Q: How does this antibody Fv sit on its target, the actinomycete regulatory protein RecX?

Target: MLDRLTEVGLVDDRAFAEAWVSSRQERRHLSRRALRDELMKKGVDRTIIDDVLEGVDSDDEYRAAYDLAERRARSMSELAPEVRWRRLAGALARRGFSAGLTTRVLAELDRGLPEDVPGDDW

Starting design: VH: DVQLVESGGGLVQPGGSRKLSCAASGFDFEKVDMHWVRQAPEKGLEWVAYISNNRSDQYYADTVKGRFTISRDNPKNTLFLQMTSLRSEDTAMYYCARDYWDLAIGYFALDVWGAGTTVTVSS VL: DIQLTQSPASLAVSLGQRVTISCRASESLDWDDVNYVQWYQQKPGQPPKLLIYASTNLYSGVPARFSGSGSGTDFSLNIHPVEEDDIAMYFCQQNYGSPMTFGGGTKLEIK

Predicted starting complex, target first:
């Protein structure tokens, strides 16, 4: 009966685990092992824990791609945004990042980049 | 058969206006960016203007800013260059060119050019 | 603006020989180990045609006797063996900086 009530709240358990991991990443320094141990102590199902922590590995990959793109973009402020985008996309592609990840990373980075100034040269 | 065909050139007086057209065929025009490039004996090849596939971005060479307007009609597969306040130094063969972008290399080149149309600015 | 200086301005060679055309940039065109240089061929009365992009990449349909090399500020187009069909002007072009710019051209003739 109690296990069945947990199943009814499965969406809540996943949201809880995601919030827990996100909260602990902000405070830093918790390993995946520590996060797993904490979630197990909270009674979260092992399948949910594994799935949520797999997302942490995906977040690490996203962060690596974003950091690379951000560092390379710092020297490009005088280029047209389209030229900057194409170069950054190529740099990510040459390092094996997927097209989907590349698109998401560059979309996020573009929100922080200077807008195209009318009349800039191509 | 990828093809670009320019038209609308001719003789024009200084201060005059002219609109060039470029008809595209053999590829999905609405998915590619386009350029105008001109060639004059004294200046060689000079990039003139760029327009993105969705028309959201246009860029111009400093030599033509404020006088030239690039535009496109994607349903009709046509690129345009509206020229105003023409000067003798605008005399050139005008080419439209297709933007080629190789994601693995992360840059572009001009892979298909039209045959060109000549604009002569003379009094 | 980035200046591209081609040399020689013109040359004449015998069929079957090797030709090397040089392009020197006013600043490095290297970013992330990619060199942002293209080569175009323009035959008399025709528009330019793309040969090489990013210094070394052969564009689709271009004969393998064309090749590109170089990095930083010094780039070369090589033609070997030269054929009669190669009589043309050759231009380098950069799109590393804004605006893109072209070299002054090199005229190739056959003796």
């Amino acid at each position: 009966m109690l296990d069945r009530l947990t199943e009814v709240g499965l969406v809540d358990d996943r949201a809880f685990a995601e919030a827990w991991v996100s909260s602990r990443q902000e405070r830093r320094h918790l390993s995946r092992r520590a996060l797993r141990d904490e979630l197990m102590k909270k009674g979260v199902d092992r399948t949910i824990i594994d799935d949520v922590l797999e997302g942490v590995d995906s977040d690490d990959e996203y962060r690596a791609a974003y950091d690379l793109a951000e560092r390379r973009a710092r020297s490009m402020s005088e280029l047209a945004p389209e030229v900057r985008w194409r170069r950054l996309a190529g740099a990510l592609a040459r390092r094996g990042f997927s097209a989907g990840l590349t698109t998401r990373v560059l979309a996020e980075l573009d929100r922080g980049l200077p807008e195209d100034v009318p009349g800039d040269d191509w | 058969d990828v093809q670009l065909v320019e038209s609308g050139g001719g003789l024009v007086q200084p201060g005059g206006s002219r609109k060039l057209s470029c008809a595209a065929s053999g590829f999905d025009f609405e998915k590619v960016d386009m350029h105008w490039v001109r060639q004059a004996p004294e200046k060689g090849l000079e990039w003139v203007a760029y327009i993105s596939n969705n028309r959201s971005d246009q860029y111009y060479a400093d030599t033509v800013k404020g006088r030239f307007t690039i535009s496109r009609d994607n349903p009709k597969n046509t690129l345009f260059l509206q020229m105003t306040s023409l000067r003798s130094e605008d005399t050139a063969m005008y080419y439209c060119a297709r933007d080629y972008w190789d994601l693995a290399i992360g840059y572009f080149a001009l892979d298909v050019w039209g045959a060109g149309t000549t604009v002569t600015v003379s009094s | 603006d980035i200046q591209l200086t081609q040399s020689p301005a013109s040359l004449a060679v015998s069929l079957g020989q090797r030709v090397t055309i040089s392009c020197r940039a006013s600043e490095s065109l290297d970013w992330d180990d990619v060199n942002y240089v293209q080569w175009y061929q323009q035959k008399p009365g025709q528009p330019p045609k793309l040969l090489i992009y990013a210094s070394t990449n052969l564009y689709s349909g271009v004969p393998a006797r064309f090749s590109g090399s170089g990095s930083g500020t010094d780039f070369s187009l090589n033609i070997h063996p030269v054929e009669e069909d190669d009589i043309a002007m050759y231009f380098c072009q950069q799109n590393y900086g804004s605006p893109m710019t072209f070299g002054g051209g090199t005229k190739l003739e056959i003796k």

A: Light-chain CDR1 and heavy-chain CDR3 meet arginine-rich helices bearing the target's R72, R86, R87, R94 and R95. Heavy-chain CDR2 and light-chain CDR3 reach its tail, D120 to W122. All structures and outcomes here are computed, not measured. Numbering is sequential along each chain, and residues without a chain label are the target's.

Q: Light-chain Y36, in CDR1, rests against R87. What does light-chain Y36→Q do to binding?

A: It impairs predicted binding. Glutamine still reaches R87, but light-chain Y96 stops packing there. An aromatic ring probably supports the arginine better.

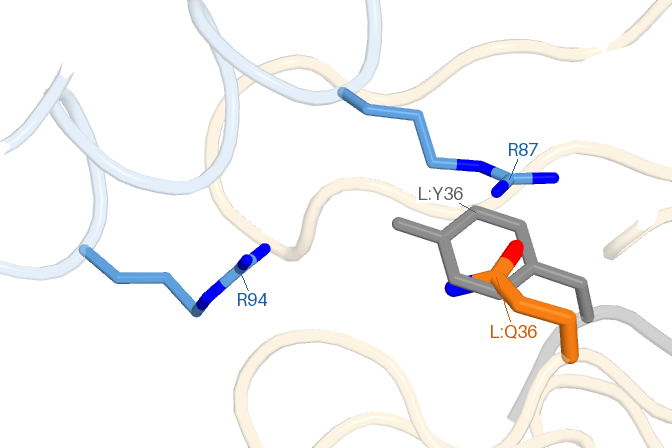
Light-chain Y36→Q beside R87 and R94, with the old side chain gray, the new orange and target residues blue. Dashes in these pictures mark polar contacts in a single prediction; the discussion ignores those that don't recur across predictions.

Q: Heavy-chain F108 touches R86, while light-chain M100 contacts W122 and shares a backbone hydrogen bond with it. Would the CDR3 swaps heavy-chain F108→T + light-chain M100→Y be expected to raise or lower binding?

A: Raise it, most likely, making this the incumbent, the design that further swaps build on. Threonine only grazes R86, and tyrosine brushes L79, V83 and R87. Light-chain W31 gains hydrogen bonds to S75 and the R72 backbone, so the pair may help its loop settle.

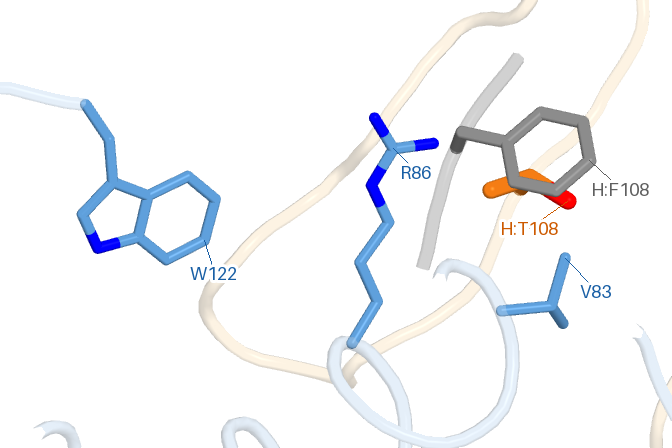
Heavy-chain F108→T beside V83, R86 and W122.

Q: In the CDR1 loops, heavy-chain D33 salt-bridges R86, and light-chain D32 bridges R72, R94 and R95. True or false: heavy-chain D33→R + light-chain D32→L changes modelled binding very little.

A: False; predicted binding deteriorates sharply, and no reliable pose emerges. Removing two acids that face arginines, while adding a positive charge, plausibly spoils the charge match.

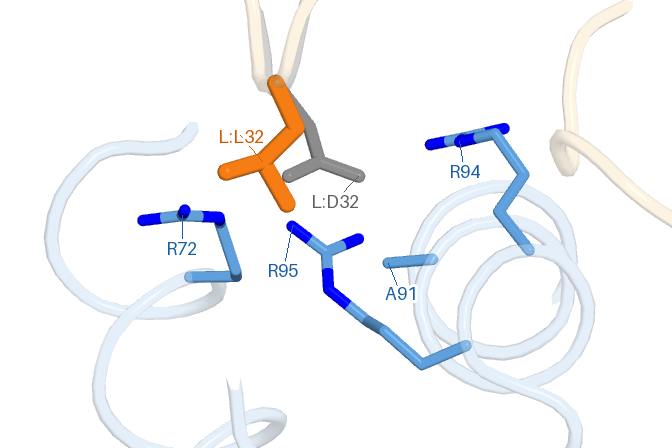
Light-chain D32→L, overlaid on the earlier pose, with R72, A91, R94 and R95.

Q: Light-chain G97, in CDR3, skims the S77 to L79 loop. Does light-chain G97→R leave predicted binding unchanged?

A: No, modelled binding goes down. Arginine finds no stable partner, and light-chain W31 loses its bond to the R72 backbone. A long, positive side chain may fit poorly here.

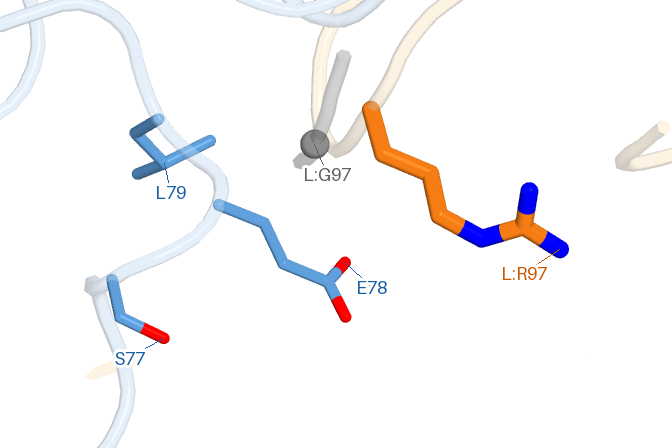
Light-chain G97→R beside S77, E78 and L79.

Q: Heavy-chain D57, in CDR2, touches P81 near the like-charged E82, and light-chain S98, in CDR3, brushes E78 and L79. Would skipping heavy-chain D57→K + light-chain S98→F mean missing a better predicted binder?

A: No, predicted binding declines steeply. Lysine meets E82 and phenylalanine covers A80 and V83, but the pose shifts, breaking hydrogen bonds to R72 and R87. The new contacts apparently cannot repay that disturbance.

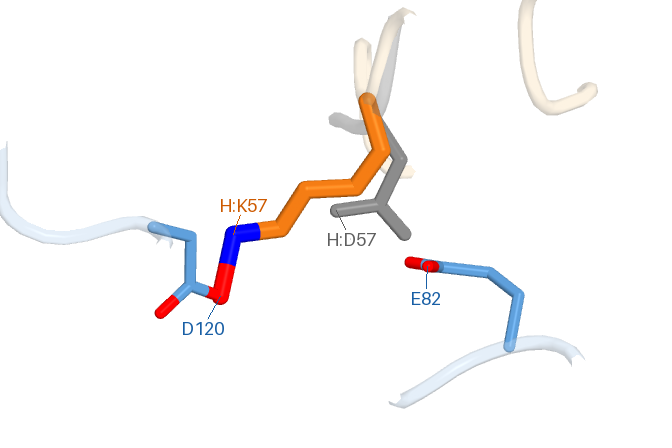
Heavy-chain D57→K with E82 and D120, the old binder overlaid on the new pose.

Q: Light-chain Y96, in CDR3, lies against S77 and makes backbone hydrogen bonds to S77 and R87. Revisiting the aspartate by P81, what does heavy-chain D57→R + light-chain Y96→D do?

A: It greatly impairs predicted binding. In a shifted pose, the new arginine meets W85 and the new aspartate salt-bridges R87. Light-chain W31 loses its hydrogen bonds, which may outweigh the added charge pair.

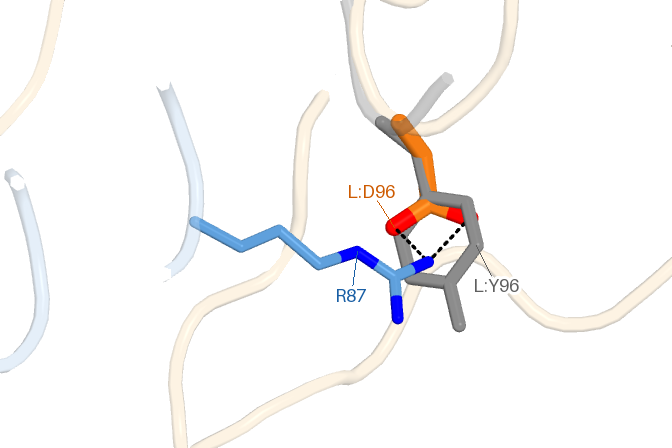
Light-chain Y96→D with R87, the old binder overlaid on the new pose.

Q: Heavy-chain A104, in CDR3, just reaches G90 and R94. Relative to the incumbent, would heavy-chain A104→Y be expected to raise or lower binding?

A: Raise it, the predictions say, so the swap is kept. Tyrosine lies against R94 and bonds to it through its own backbone. The broad ring probably offers the helix surface that a methyl group cannot.

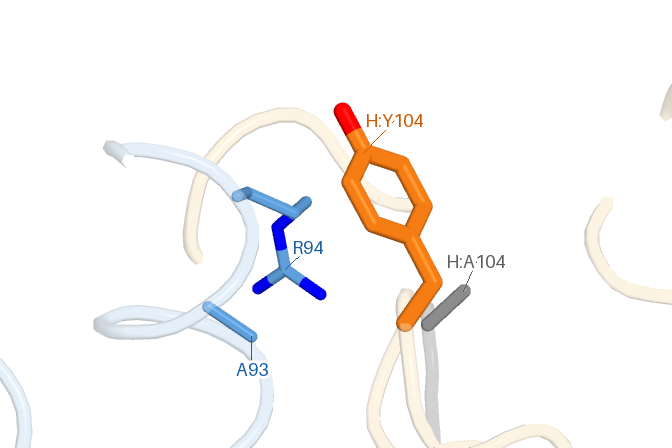
Heavy-chain A104→Y beside A93 and R94.

Q: Heavy-chain Y50, in CDR2, grazes E82 and V83, and light-chain G97 still skims S77 to L79. True or false: heavy-chain Y50→K + light-chain G97→S changes little.

A: False; computed binding deteriorates badly. Lysine bridges E82 but approaches the positive R86, while serine holds no lasting contact. Repulsion may contribute, as may light-chain Y96 letting go of S77.

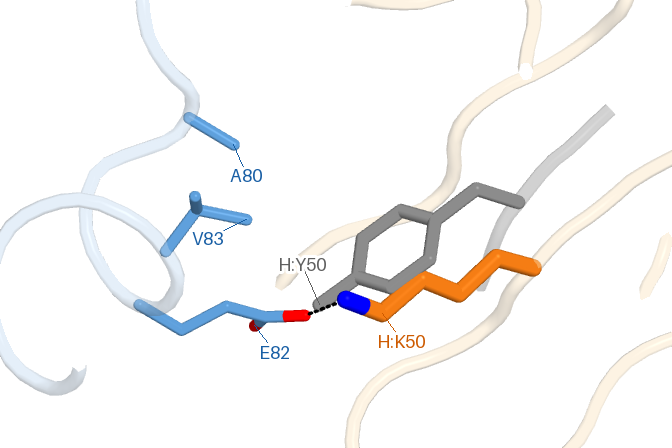
Heavy-chain Y50→K beside A80, E82 and V83.

Q: Heavy-chain W101, in CDR3, leans on R86, and light-chain Y96 holds S77 and R87. Does heavy-chain W101→F + light-chain Y96→F leave computed binding unchanged?

A: No, predicted binding falls a long way. The phenylalanines keep the R86 and R87 contacts, but those with S77 vanish, along with light-chain W31's hydrogen bonds. The lost polar contacts may be responsible, though neither swap can be singled out.

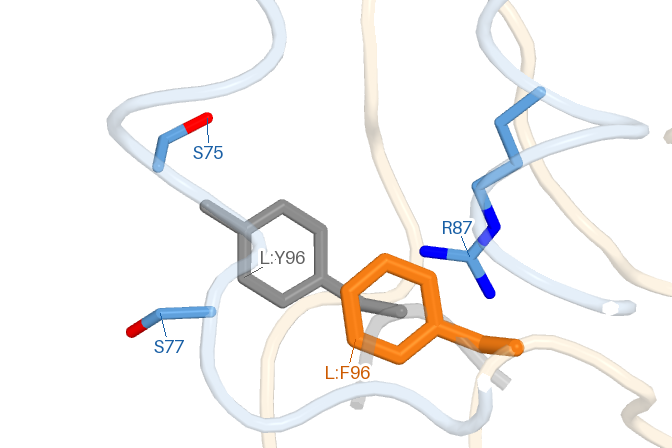
Light-chain Y96→F beside S75, S77 and R87.

Q: Light-chain Y36 rests on R87, and light-chain Y100 brushes V83 and R87. Would skipping light-chain Y36→L + light-chain Y100→R mean missing a better predicted binder?

A: No, expected binding declines sharply. Leucine scarcely reaches R87, arginine contacts W122, and light-chain W31 loses its hydrogen bonds and its L88 contact. Gaining the tail seems a poor exchange for loosening the hold on the helices.

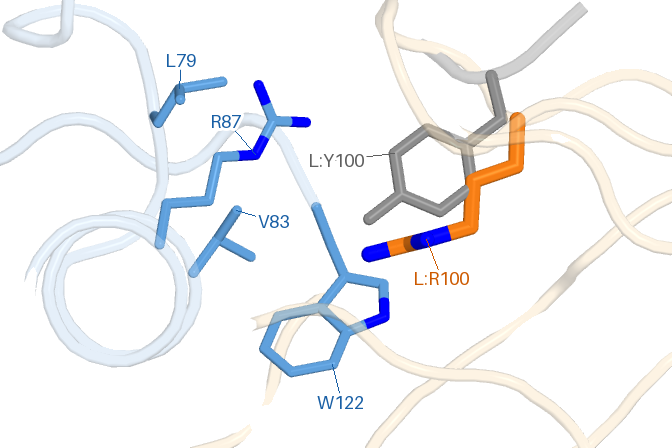
Light-chain Y100→R with L79, V83, R87 and W122.

Q: Heavy-chain S52, in CDR2, grazes E82, and light-chain S98 now shares a backbone hydrogen bond with E78. What does heavy-chain S52→I + light-chain S98→N do?

A: It enhances predicted binding and becomes the incumbent. Isoleucine packs against A80 and E82, heavy-chain Y50 gains A80, and asparagine keeps the backbone bond. Better packing and less crowding of acids around E82 probably outweigh the lost salt bridge between heavy-chain D99 and R86.

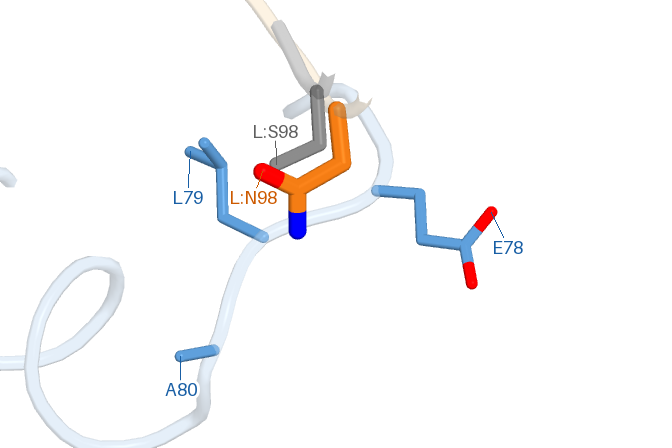
Light-chain S98→N beside E78, L79 and A80.

Q: Heavy-chain N53, in CDR2, hardly touches R86, and heavy-chain T108 just brushes R87. Would heavy-chain N53→M + heavy-chain T108→S be expected to raise or lower binding?

A: Neither; predicted binding is about the same, so the incumbent stays. Methionine skims E82 and R86, and serine has no consistent partner, suggesting that both sit at the margins.

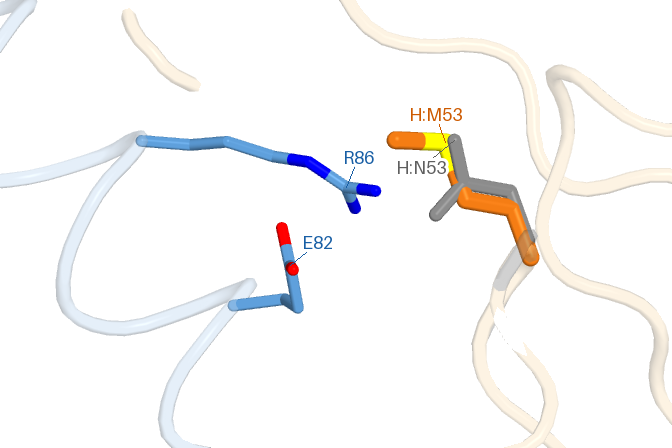
Heavy-chain N53→M beside E82 and R86.

Q: Heavy-chain D33 bridges R86, and light-chain G97 lightly touches S77 to L79. True or false: heavy-chain D33→E + light-chain G97→T changes predicted binding very little.

A: True, as modelled, and neither is kept. Glutamate preserves the bridge, and threonine bonds to the E78 backbone. Lost heavy-chain packing on A80 and P81 may cancel that gain.

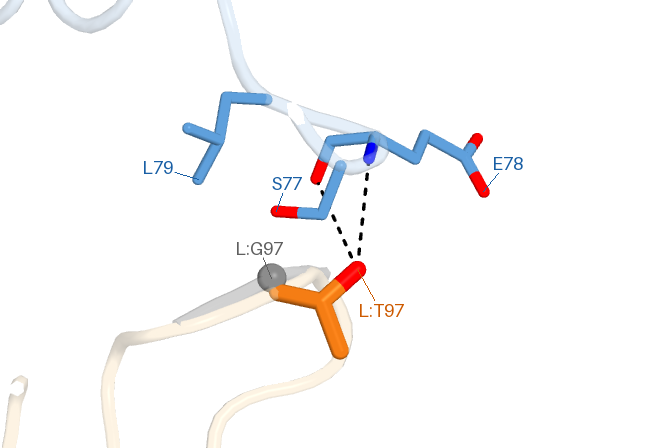
Light-chain G97→T beside S77, E78 and L79.

Q: In CDR3, heavy-chain W101 leans on R86 and heavy-chain L103 grazes A89 and G90. Does heavy-chain W101→Y + heavy-chain L103→P leave modelled binding unchanged?

A: Yes, essentially unchanged in the prediction, so the incumbent stands. Tyrosine still covers R86, while proline makes no steady contact. The leucine probably contributes little.

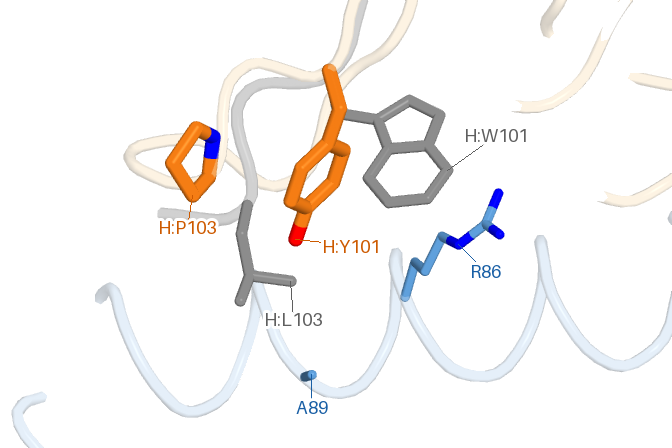
Heavy-chain W101→Y + heavy-chain L103→P beside R86 and A89.

Q: Heavy-chain I52 sits against A80 and E82, and heavy-chain Y104 now rests on A93. Would skipping heavy-chain I52→L + heavy-chain Y104→P mean missing a better predicted binder?

A: No, it is predicted to bind about the same. Leucine keeps both contacts and adds V83, while proline loses touch with the target and heavy-chain W101 leaves R86. Gains and losses may balance.

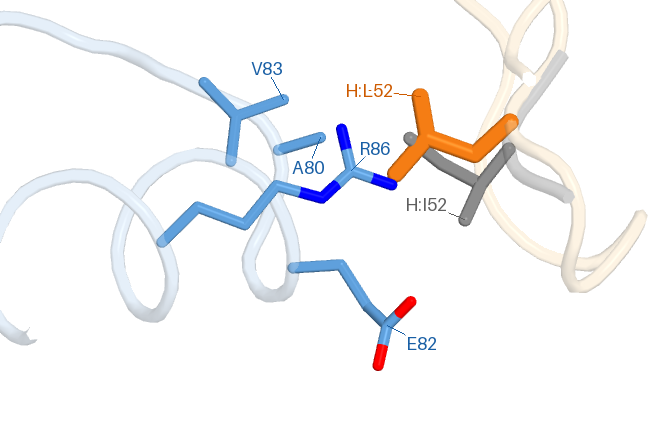
Heavy-chain I52→L beside A80, E82, V83 and R86.

Q: Heavy-chain D33 pairs with R86, and heavy-chain I105, in CDR3, bonds through its backbone to R94. What does heavy-chain D33→K + heavy-chain I105→F do?

A: It severely impairs predicted binding. Phenylalanine keeps the backbone bond, but lysine pairs with E82, the pose shifts, and heavy-chain I52 loses its packing. Reversing the charge beside R86 is a plausible cause.

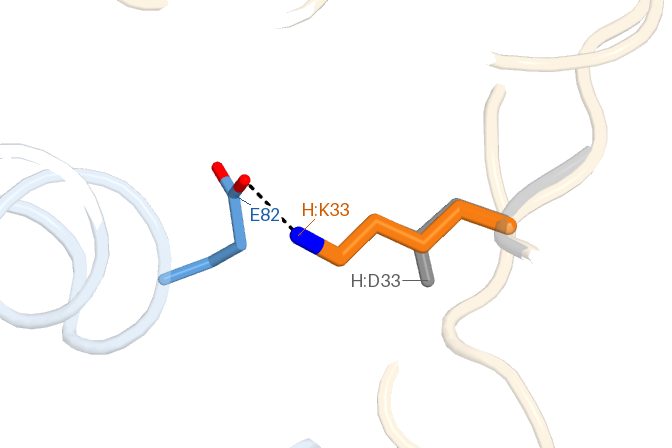
Heavy-chain D33→K with E82, the old binder overlaid on the new pose.

Q: Which design comes out best overall?

A: The one carrying heavy-chain S52→I + heavy-chain A104→Y + heavy-chain F108→T + light-chain S98→N + light-chain M100→Y. It is predicted to bind far better than the start, with a confidently modelled interface.

Final design: VH: DVQLVESGGGLVQPGGSRKLSCAASGFDFEKVDMHWVRQAPEKGLEWVAYIINNRSDQYYADTVKGRFTISRDNPKNTLFLQMTSLRSEDTAMYYCARDYWDLYIGYTALDVWGAGTTVTVSS VL: DIQLTQSPASLAVSLGQRVTISCRASESLDWDDVNYVQWYQQKPGQPPKLLIYASTNLYSGVPARFSGSGSGTDFSLNIHPVEEDDIAMYFCQQNYGNPYTFGGGTKLEIK

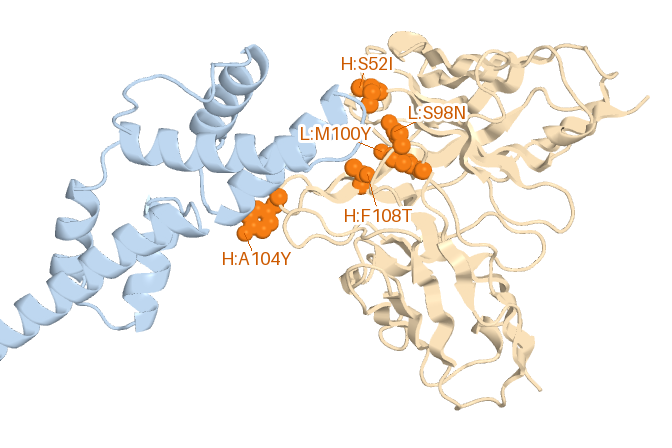
The final complex, with the target pale blue, the binder pale orange and changed side chains as orange spheres.

Q: What does this target want from a binder?

A: The predictions favor acids and aromatic rings facing its arginines. Light-chain D32 bridges R72, R94 and R95, and heavy-chain position 33 pairs with R86 as aspartate or glutamate. Light-chain W31 lies among R72, M76, R87, L88 and A91, hydrogen-bonding to S75 and the R72 backbone. Tyrosine suits light-chain positions 36 and 96 and heavy-chain 104, while heavy-chain 101 accepts tryptophan or tyrosine.

They also favor a branched hydrophobic residue at heavy-chain 52, against A80 and E82, and a small one at heavy-chain 108, though these arrive with light-chain N98 and light-chain Y100 respectively and share the credit.

They disfavor added lysine or arginine at the positions tried, even where it reaches E82, though most of that evidence comes from paired swaps. They also weigh against swaps that shift the pose or cost light-chain W31 its hydrogen bonds.